Scientist: The target is a GIY-YIG domain-containing protein from Streptomyces.

Target sequence: MSIQTGAGRTALYRLYGADKRLLYVGISHDPESRFKRHRRKKPWWHEVDGISIHWYDARHKAGVAEANAIATENPRYNVQGTAAYREQVRATSMAISPEKIRNRGVGLRARTLQMRTLRDLLEQGVPEAEAREQAKLARERYVEAHRMP

Starting minibinder: DLEKEFFFEDDVFMKLRDTDDTKSLEFEYPDGRYFKIYRYKDGSIELVFNARMLDDKHFKKLIKKVLKFFLKFFN

Co-folded model of the target and the binder:
């Protein structure tokens, strides 16, 4: 998706979650290709709901804007957040326990199940509030069945 | 200080705004997808849309048509 024009332009993009929480800020001369790569590589891509693309006529201008946005808008998943957050989660939740490591995987799979269940129920015409509750229950039943004590 | 709202083809909601600082054109589809263009006082352009628009085969064509119209209308 080439949704901008002109050589020399650099896009500053922002990725937002459903609650309008800023998740990620980046720059790219081809944001469409960058989003495809993020979709493949970033575990948080499923949280992305809104996308903003702002074009600058020079890469250095976009770079300054990116640095300012990271410093002032507190995006959740930029470098500082991703590395430090993962280390913190690893240190606090793990004690190198196989049970805790396996339970983390269960949590990830349960969220996937929740999202699929919700989508399927909405496609069947189930009212949104009911669909969300049923998807939440499906996730909870999965976790209960697969977590190790 | 102009704001106009329309229902466009296939019940697509369209909203035009022209204020001192910002000119914008917004589309909202019946299924909740949206696409918005802003032009700011410094001449820069911002596009805002749901990630769901990335899966629309016609999105690139839509953007080109809308941007051409937008720049012509707010020239």
């Amino acid at each position: 998706m080439s949704i901008q024009t002109g050589a020399g332009r650099t896009a500053l993009y922002r990725l937002y979650g459903a609650d309008k929480r800023l998740l990620y800020v980046g720059i790219s001369h081809d944001p469409e290709s960058r989003f495809k790569r993020h979709r493949r590589k970033k575990p948080w891509w499923h949280e992305v709901d809104g996308i903003s693309i702002h074009w600058y006529d020079a890469r250095h201008k976009a770079g300054v804007a990116e640095a300012n946005a990271i410093a002032t808008e507190n995006p959740r998943y930029n470098v500082q957040g991703t590395a430090a957050y993962r280390e913190q989660v690893r240190a606090t939740s793990m004690a190198i326990s196989p049970e805790k490591i396996r339970n983390r995987g269960v949590g990830l799979r349960a969220r996937t199940l929740q999202m699929r269940t919700l989508r399927d129920l909405l496609e069947q015409g189930v009212p949104e509030a009911e669909a969300r509750e049923q998807a939440k229950l499906a996730r909870e039943r999965y976790v209960e069945a697969h977590r190790m004590p | 200080d102009l704001e106009k709202e329309f229902f466009f083809e296939d019940d697509v909601f369209m909203k035009l705004r022209d204020t001192d600082d910002t000119k914008s054109l917004e589309f909202e589809y019946p299924d909740g997808r949206y696409f918005k263009i802003y032009r700011y006082k410094d001449g820069s352009i911002e596009l805002v849309f749901n990630a769901r628009m990335l899966d629309d085969k016609h999105f690139k064509k839509l953007i080109k048509k809308v941007l051409k119209f937008f720049l012509k209308f707010f020239n």

Colleague: Every structure and binding outcome here is computed, not measured.

Scientist: Sort the binder mutations H58L/K60H into one of three bins: stronger binder, weaker binder, or no change.

Colleague: No real change is predicted. In the binder's second helix, H60 replaces lysine's salt bridge to target E32 with a hydrogen bond and packing, plausibly a fair exchange. Position 58 has no steady target contact either way. The starting design remains the running best.

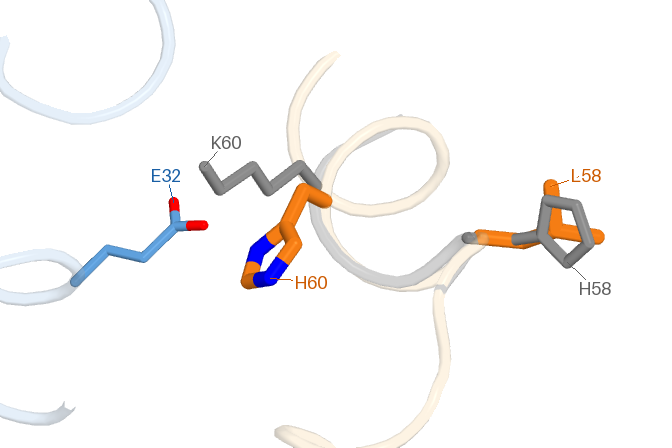
Binder mutations H58L/K60H with target E32, showing old side chains in gray, new ones in orange and target residues in blue. Dashes in these pictures mark polar contacts in a single prediction; a bond that most other predictions lack is treated as absent in the text.

Scientist: How does S44T/F49S/D55W alter the way the binder recognises the target?

Colleague: Predicted recognition is about the same, so these mutations are not kept. On the binder's fifth strand, S49 retains the backbone bond to target I51 but loses phenylalanine's packing against target M1, I51 and I53. W55 trades a salt bridge with target R39 for contact with target F35, and T44 moves its packing from target H54 to Y56. The new contacts may offset the losses.

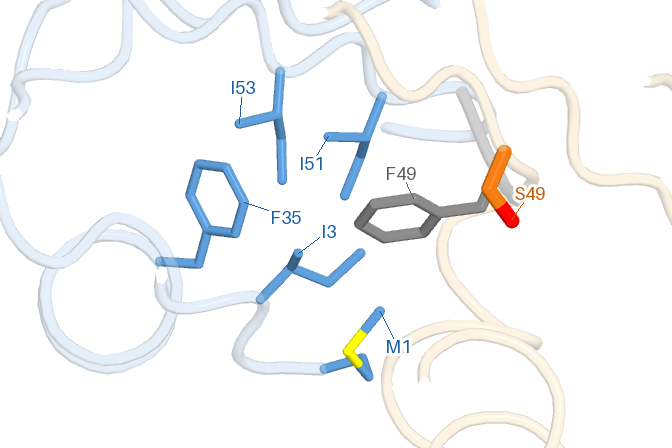
Binder F49S with target M1, I3, F35, I51 and I53.

Scientist: What's the binding verdict on E46K/F49M/I63V?

Colleague: Unfavorable: weaker predicted binding. K46 loses the hydrogen bond to target S52, M49 keeps only target I51 among phenylalanine's partners, and the shorter V63 leaves target M1 and just grazes I3. Any of these could contribute.

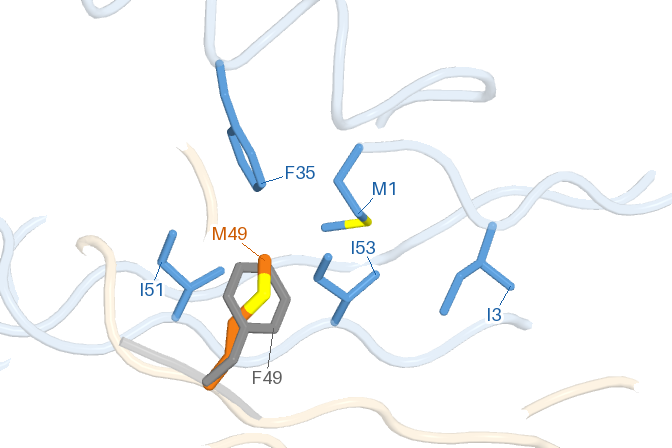
Binder F49M with target M1, I3, F35, I51 and I53.

Scientist: Does the P30I/N50S variant still hold onto the target as well as before?

Colleague: Yes, and even better in the prediction, so it becomes the running best. The contacts don't explain why. Binder loop position 30 has no steady target contact before or after, and S50 only brushes target D49 and G50, much as asparagine brushed D49.

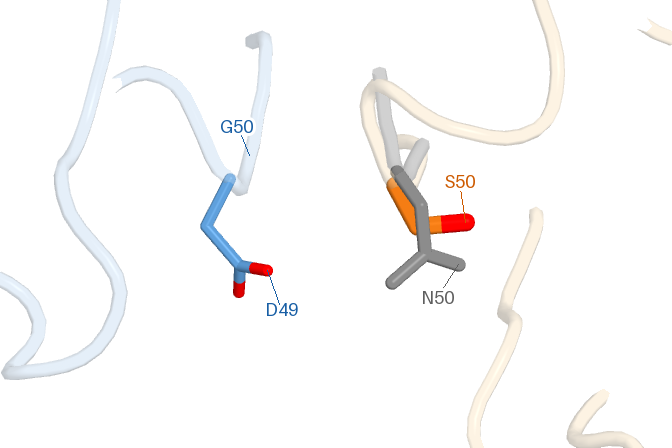
Binder N50S with target D49 and G50.

Scientist: With P30I/N50S carried forward, which bin does L47I/A51P belong in?

Colleague: Weaker binder, as modelled. P51, in the binder's first helix, keeps alanine's packing but loses the backbone hydrogen bond to target D49; proline has no amide hydrogen to donate. I47 loses contact with target I3, and binder I45 loses its backbone bond to target W55. Frayed strand pairing may outweigh the contacts gained elsewhere, including those with target M115 and R119.

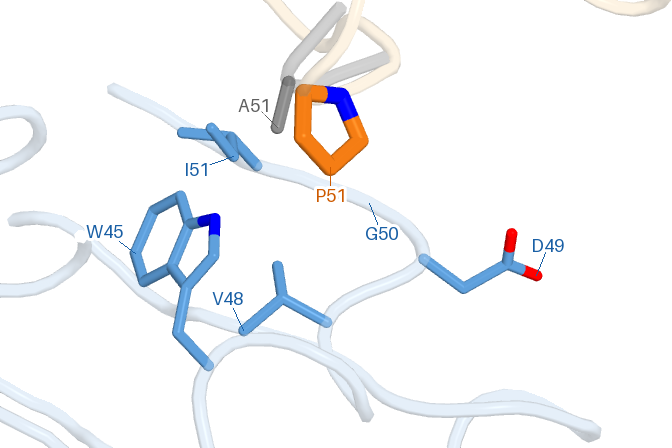
Binder A51P with target W45, V48, D49, G50 and I51.

Scientist: How does S44H/F49R/I63L alter recognition?

Colleague: Predicted recognition worsens sharply, and the binder shifts position. R49 gives up hydrophobic packing and forms a salt bridge with target E32, while binder K60 loses its own bridge there. H44 drops the hydrogen bond to target H54, L63 scarcely reaches target I3, and binder I45 unpairs from target W55. A charge at position 49 may suit this nonpolar patch poorly, though its effect isn't isolated.

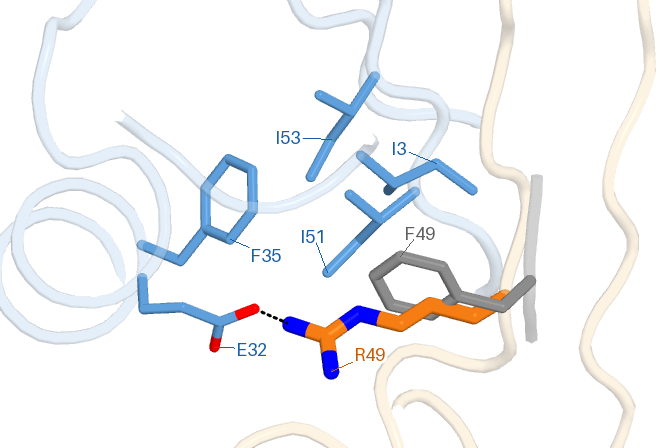
Binder F49R with target I3, E32, F35, I51 and I53.

Scientist: What's the verdict on L54R/F59M/K60H?

Colleague: Unfavorable: binding is expected to weaken. The binder sits differently, with R54 still against target F35 and I51 but away from W45. M59 loses a faint touch on target I3, and H60 finds no steady partner to replace the bridge to target E32. Both binder helices seem less well anchored.

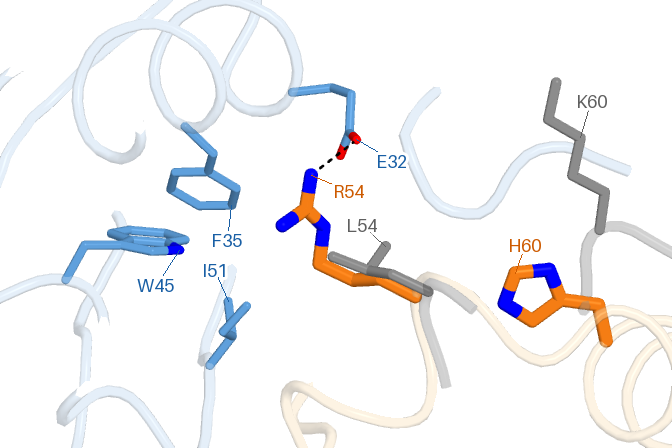
Binder L54R/K60H with target E32, F35, W45 and I51.

Scientist: Does I45H/D55E/K60L hold on as well as the running best?

Colleague: No, it is predicted to hold less well. The salt bridges to target R39 and E32 disappear, even though E55 keeps its negative charge. H45 hydrogen-bonds to target T5 and rests against W55, but loses the backbone bond there. L60's new packing against target M1 and I3 apparently doesn't make up the difference.

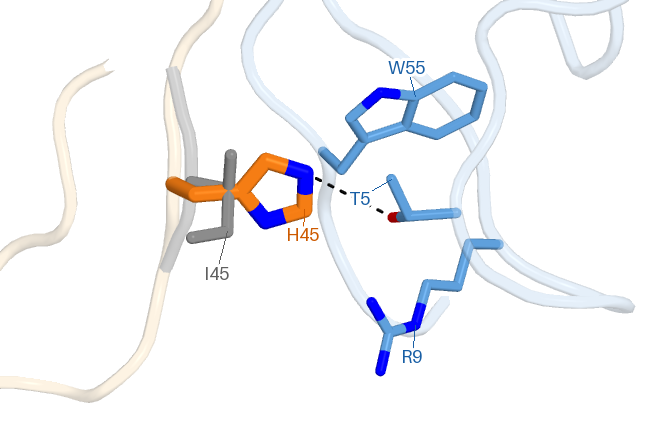
Binder I45H with target T5, R9 and W55.

Scientist: Sort E46N/F49S/L54E: stronger, weaker, or no change?

Colleague: A much weaker binder, by prediction. N46 preserves glutamate's contacts, but S49 sheds the packing against target I3, I51 and I53, and E54 leaves target F35, W45 and I51 for the backbone of M1. The binder moves and loses its bridges to target R39 and E32. F49S was tolerated alongside S44T/D55W, so stripping hydrophobic side chains from both 49 and 54 may be the trouble.

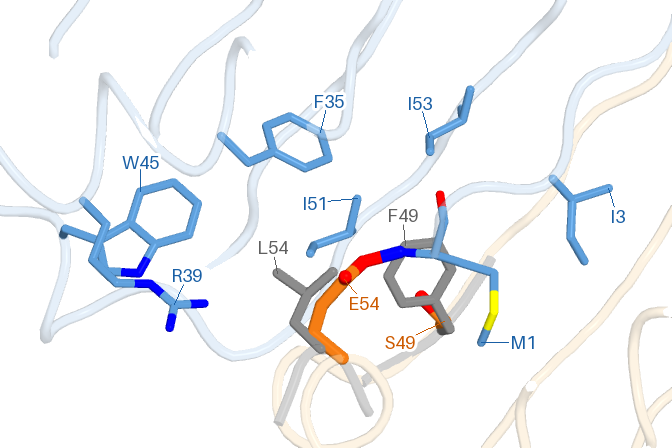
Binder F49S/L54E with target M1, I3, F35, R39, W45, I51 and I53.

Scientist: What does Y34N/K60H do to recognition?

Colleague: Recognition worsens in the model. N34, on the binder's fourth strand, loses tyrosine's light contacts with target K20, D49 and G50. The binder resettles, and H60 bonds to the backbone of target M1 and S2 instead of engaging E32. Either mutation could be responsible.

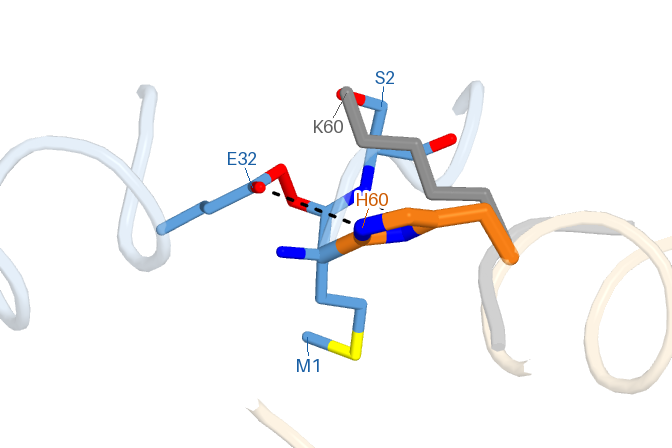
Binder K60H with target M1, S2 and E32.

Scientist: What's the binding verdict on F49K/A51I?

Colleague: Strongly unfavorable: far weaker predicted binding. The binder cannot be placed reliably, so its new contacts are unknown. A charge where F49 met target I3, I51 and I53, plus extra bulk where A51 met target V48, D49 and I51, could plausibly spoil the fit.

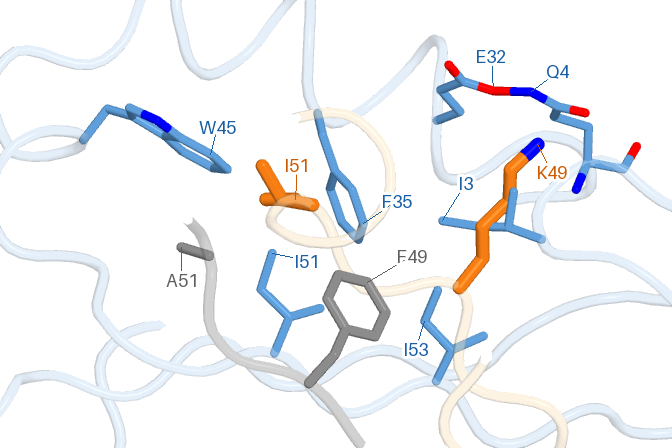
Binder F49K/A51I laid onto the running best's pose, with target residues including I3, F35, W45, I51 and I53.

Scientist: Does L47P/A51I/D55N still hold on as well?

Colleague: No, its computed hold is far weaker. P47 retains a backbone bond to target I53, and binder I51 adds contact with target W45. However, the binder is displaced, its I45 unpairs from target W55, and neutral N55 loses the bridge to target R39. Proline may distort the strand, and the larger residue at 51 may push it out of place.

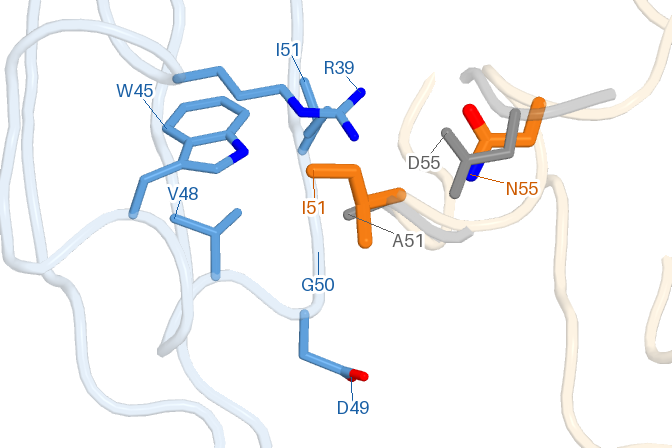
Binder A51I/D55N with target R39, W45, V48, D49, G50 and I51.

Scientist: Which bin takes F49L/A51P?

Colleague: Weaker binder, according to the prediction. L49 touches target M1 and I51 but no longer I3 or I53. P51 again loses the backbone bond to target D49, although binder Y34 gains a hydrogen bond to that backbone. Both steps containing A51P fare worse, which casts suspicion on proline without isolating it.

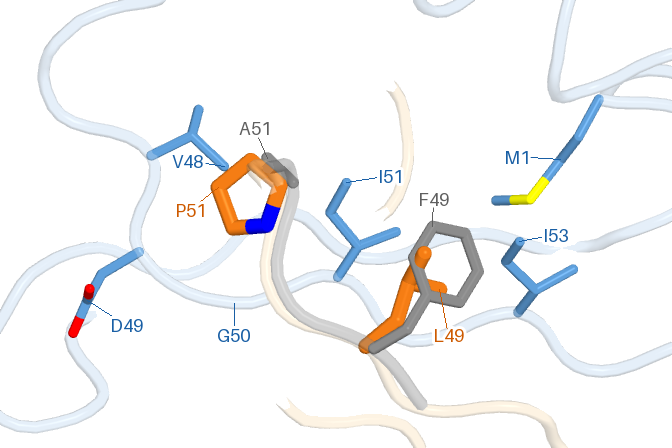
Binder F49L/A51P with target M1, V48, D49, G50, I51 and I53.

Scientist: How does I45L/V48Y/L67Y change recognition?

Colleague: Predicted recognition worsens. Binder Y48 extends its packing beyond target S52 to Y16 and I51, and L45 keeps the backbone bond to target W55. Binder positions 45 and 67 both leave target M1, with Y67 meeting target T5 instead. The contacts give no clear cause.

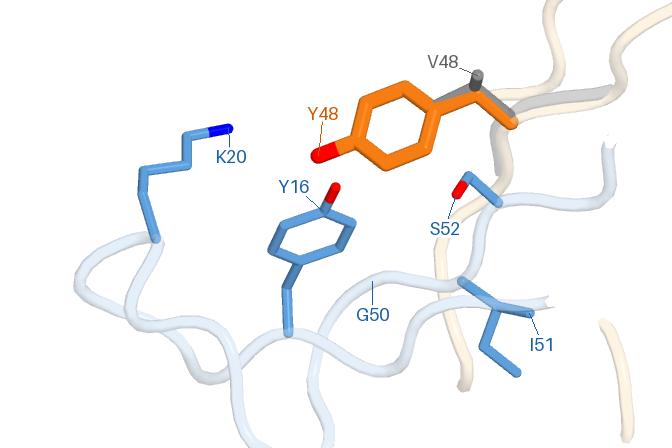
Binder V48Y with target Y16, K20, G50, I51 and S52.

Scientist: And the verdict on E9P/F27M/Y29F?

Colleague: Favorable: stronger predicted binding, making this the running best. Binder position 9 lies in a loop, and 27 and 29 in the third strand. None contacts the target steadily before or after, and binder S44 even loses its packing against target H54. An effect through the binder's own fold is possible, but the contacts don't show it.

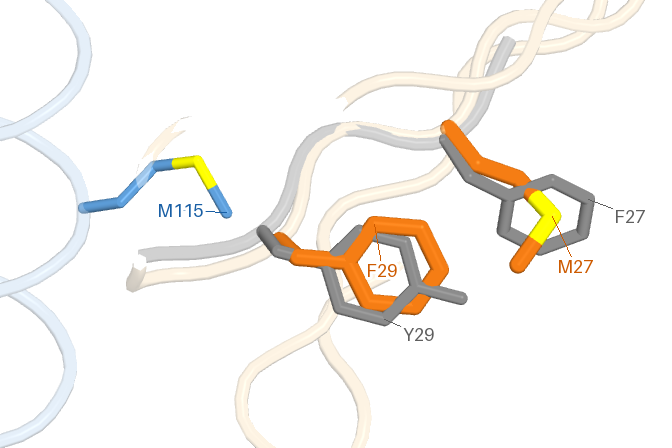
Binder F27M/Y29F with target M115.

Scientist: With those mutations kept too, does S44T/K60H hold on as well as before?

Colleague: Yes, and even better, as modelled, so it becomes the running best. T44 keeps the hydrogen bond to target H54 and adds packing against Y56, as suits threonine's extra methyl group. H60 engages target E32 through a hydrogen bond in place of the salt bridge. Both mutations appeared in earlier steps without a gain, and neither can take sole credit.

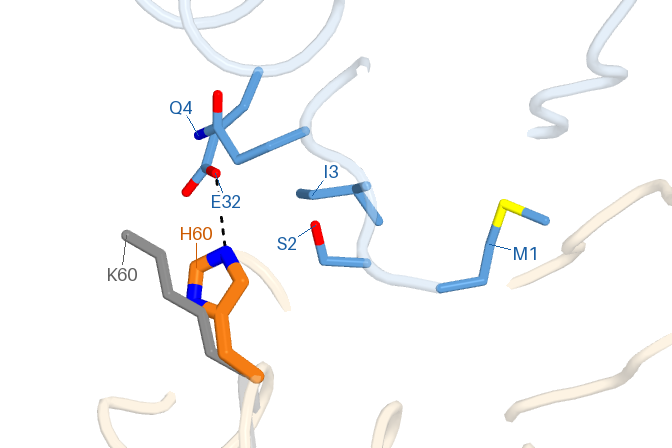
Binder K60H with target M1, S2, I3, Q4 and E32.

Scientist: On that background, sort D1N/I45L: stronger, weaker, or no change?

Colleague: No appreciable change is predicted, so the running best stands. Binder loop position 1 has no steady target contact with either residue. L45 preserves the bond to target W55, which runs through the backbone and so is available to leucine too.

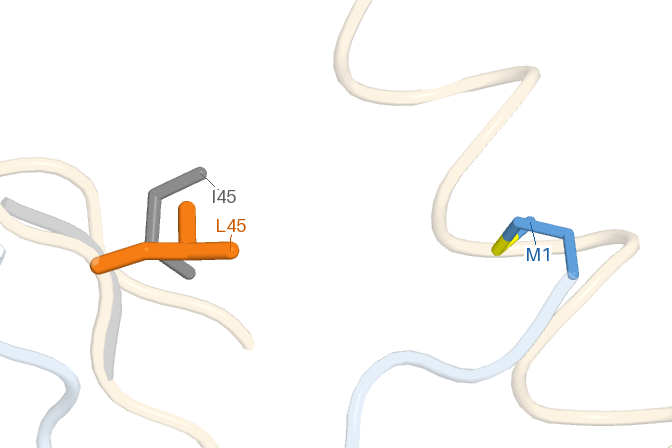
Binder I45L with target M1.

Scientist: Which design is best overall?

Colleague: The one carrying P30I/N50S, E9P/F27M/Y29F and S44T/K60H. Its predicted binding is far better than the starting design's, and its interface is modelled with confidence.

Final sequence: DLEKEFFFPDDVFMKLRDTDDTKSLEMEFIDGRYFKIYRYKDGTIELVFSARMLDDKHFHKLIKKVLKFFLKFFN

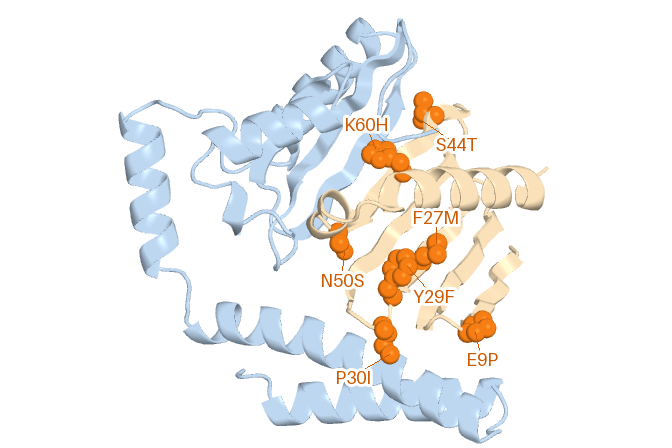
The whole final complex, with the target pale blue, the binder pale orange and side chains that differ from the start as orange spheres.

Scientist: So what does this target want from a binder?

Colleague: The predictions favor backbone pairing along the target's strand, with binder I45, L47, F49 and A51 bonded to target W55, I53, I51 and D49 respectively. Alongside, they favor side chains that can hydrogen-bond: binder T44 to target H54, and binder E46 to target S52.

They also favor hydrophobic cover: aromatic F49 against target I3, I51 and I53, a small alanine at 51, L54 against target F35 and I51, and I63 against target M1 and I3. In the final design, binder F7 also meets target L118 and R132, and binder F13 meets target M115. The target's charges find partners in binder D55 for R39, and histidine or lysine at binder position 60 for E32.

The predictions argue against proline at binder positions 47 or 51, bulk at 51, and charge at 49 or 54. Every step that loses the backbone bond to target W55, or position 60's link to target E32, fares worse. All these mutations came in combinations, so each single-position preference remains an inference.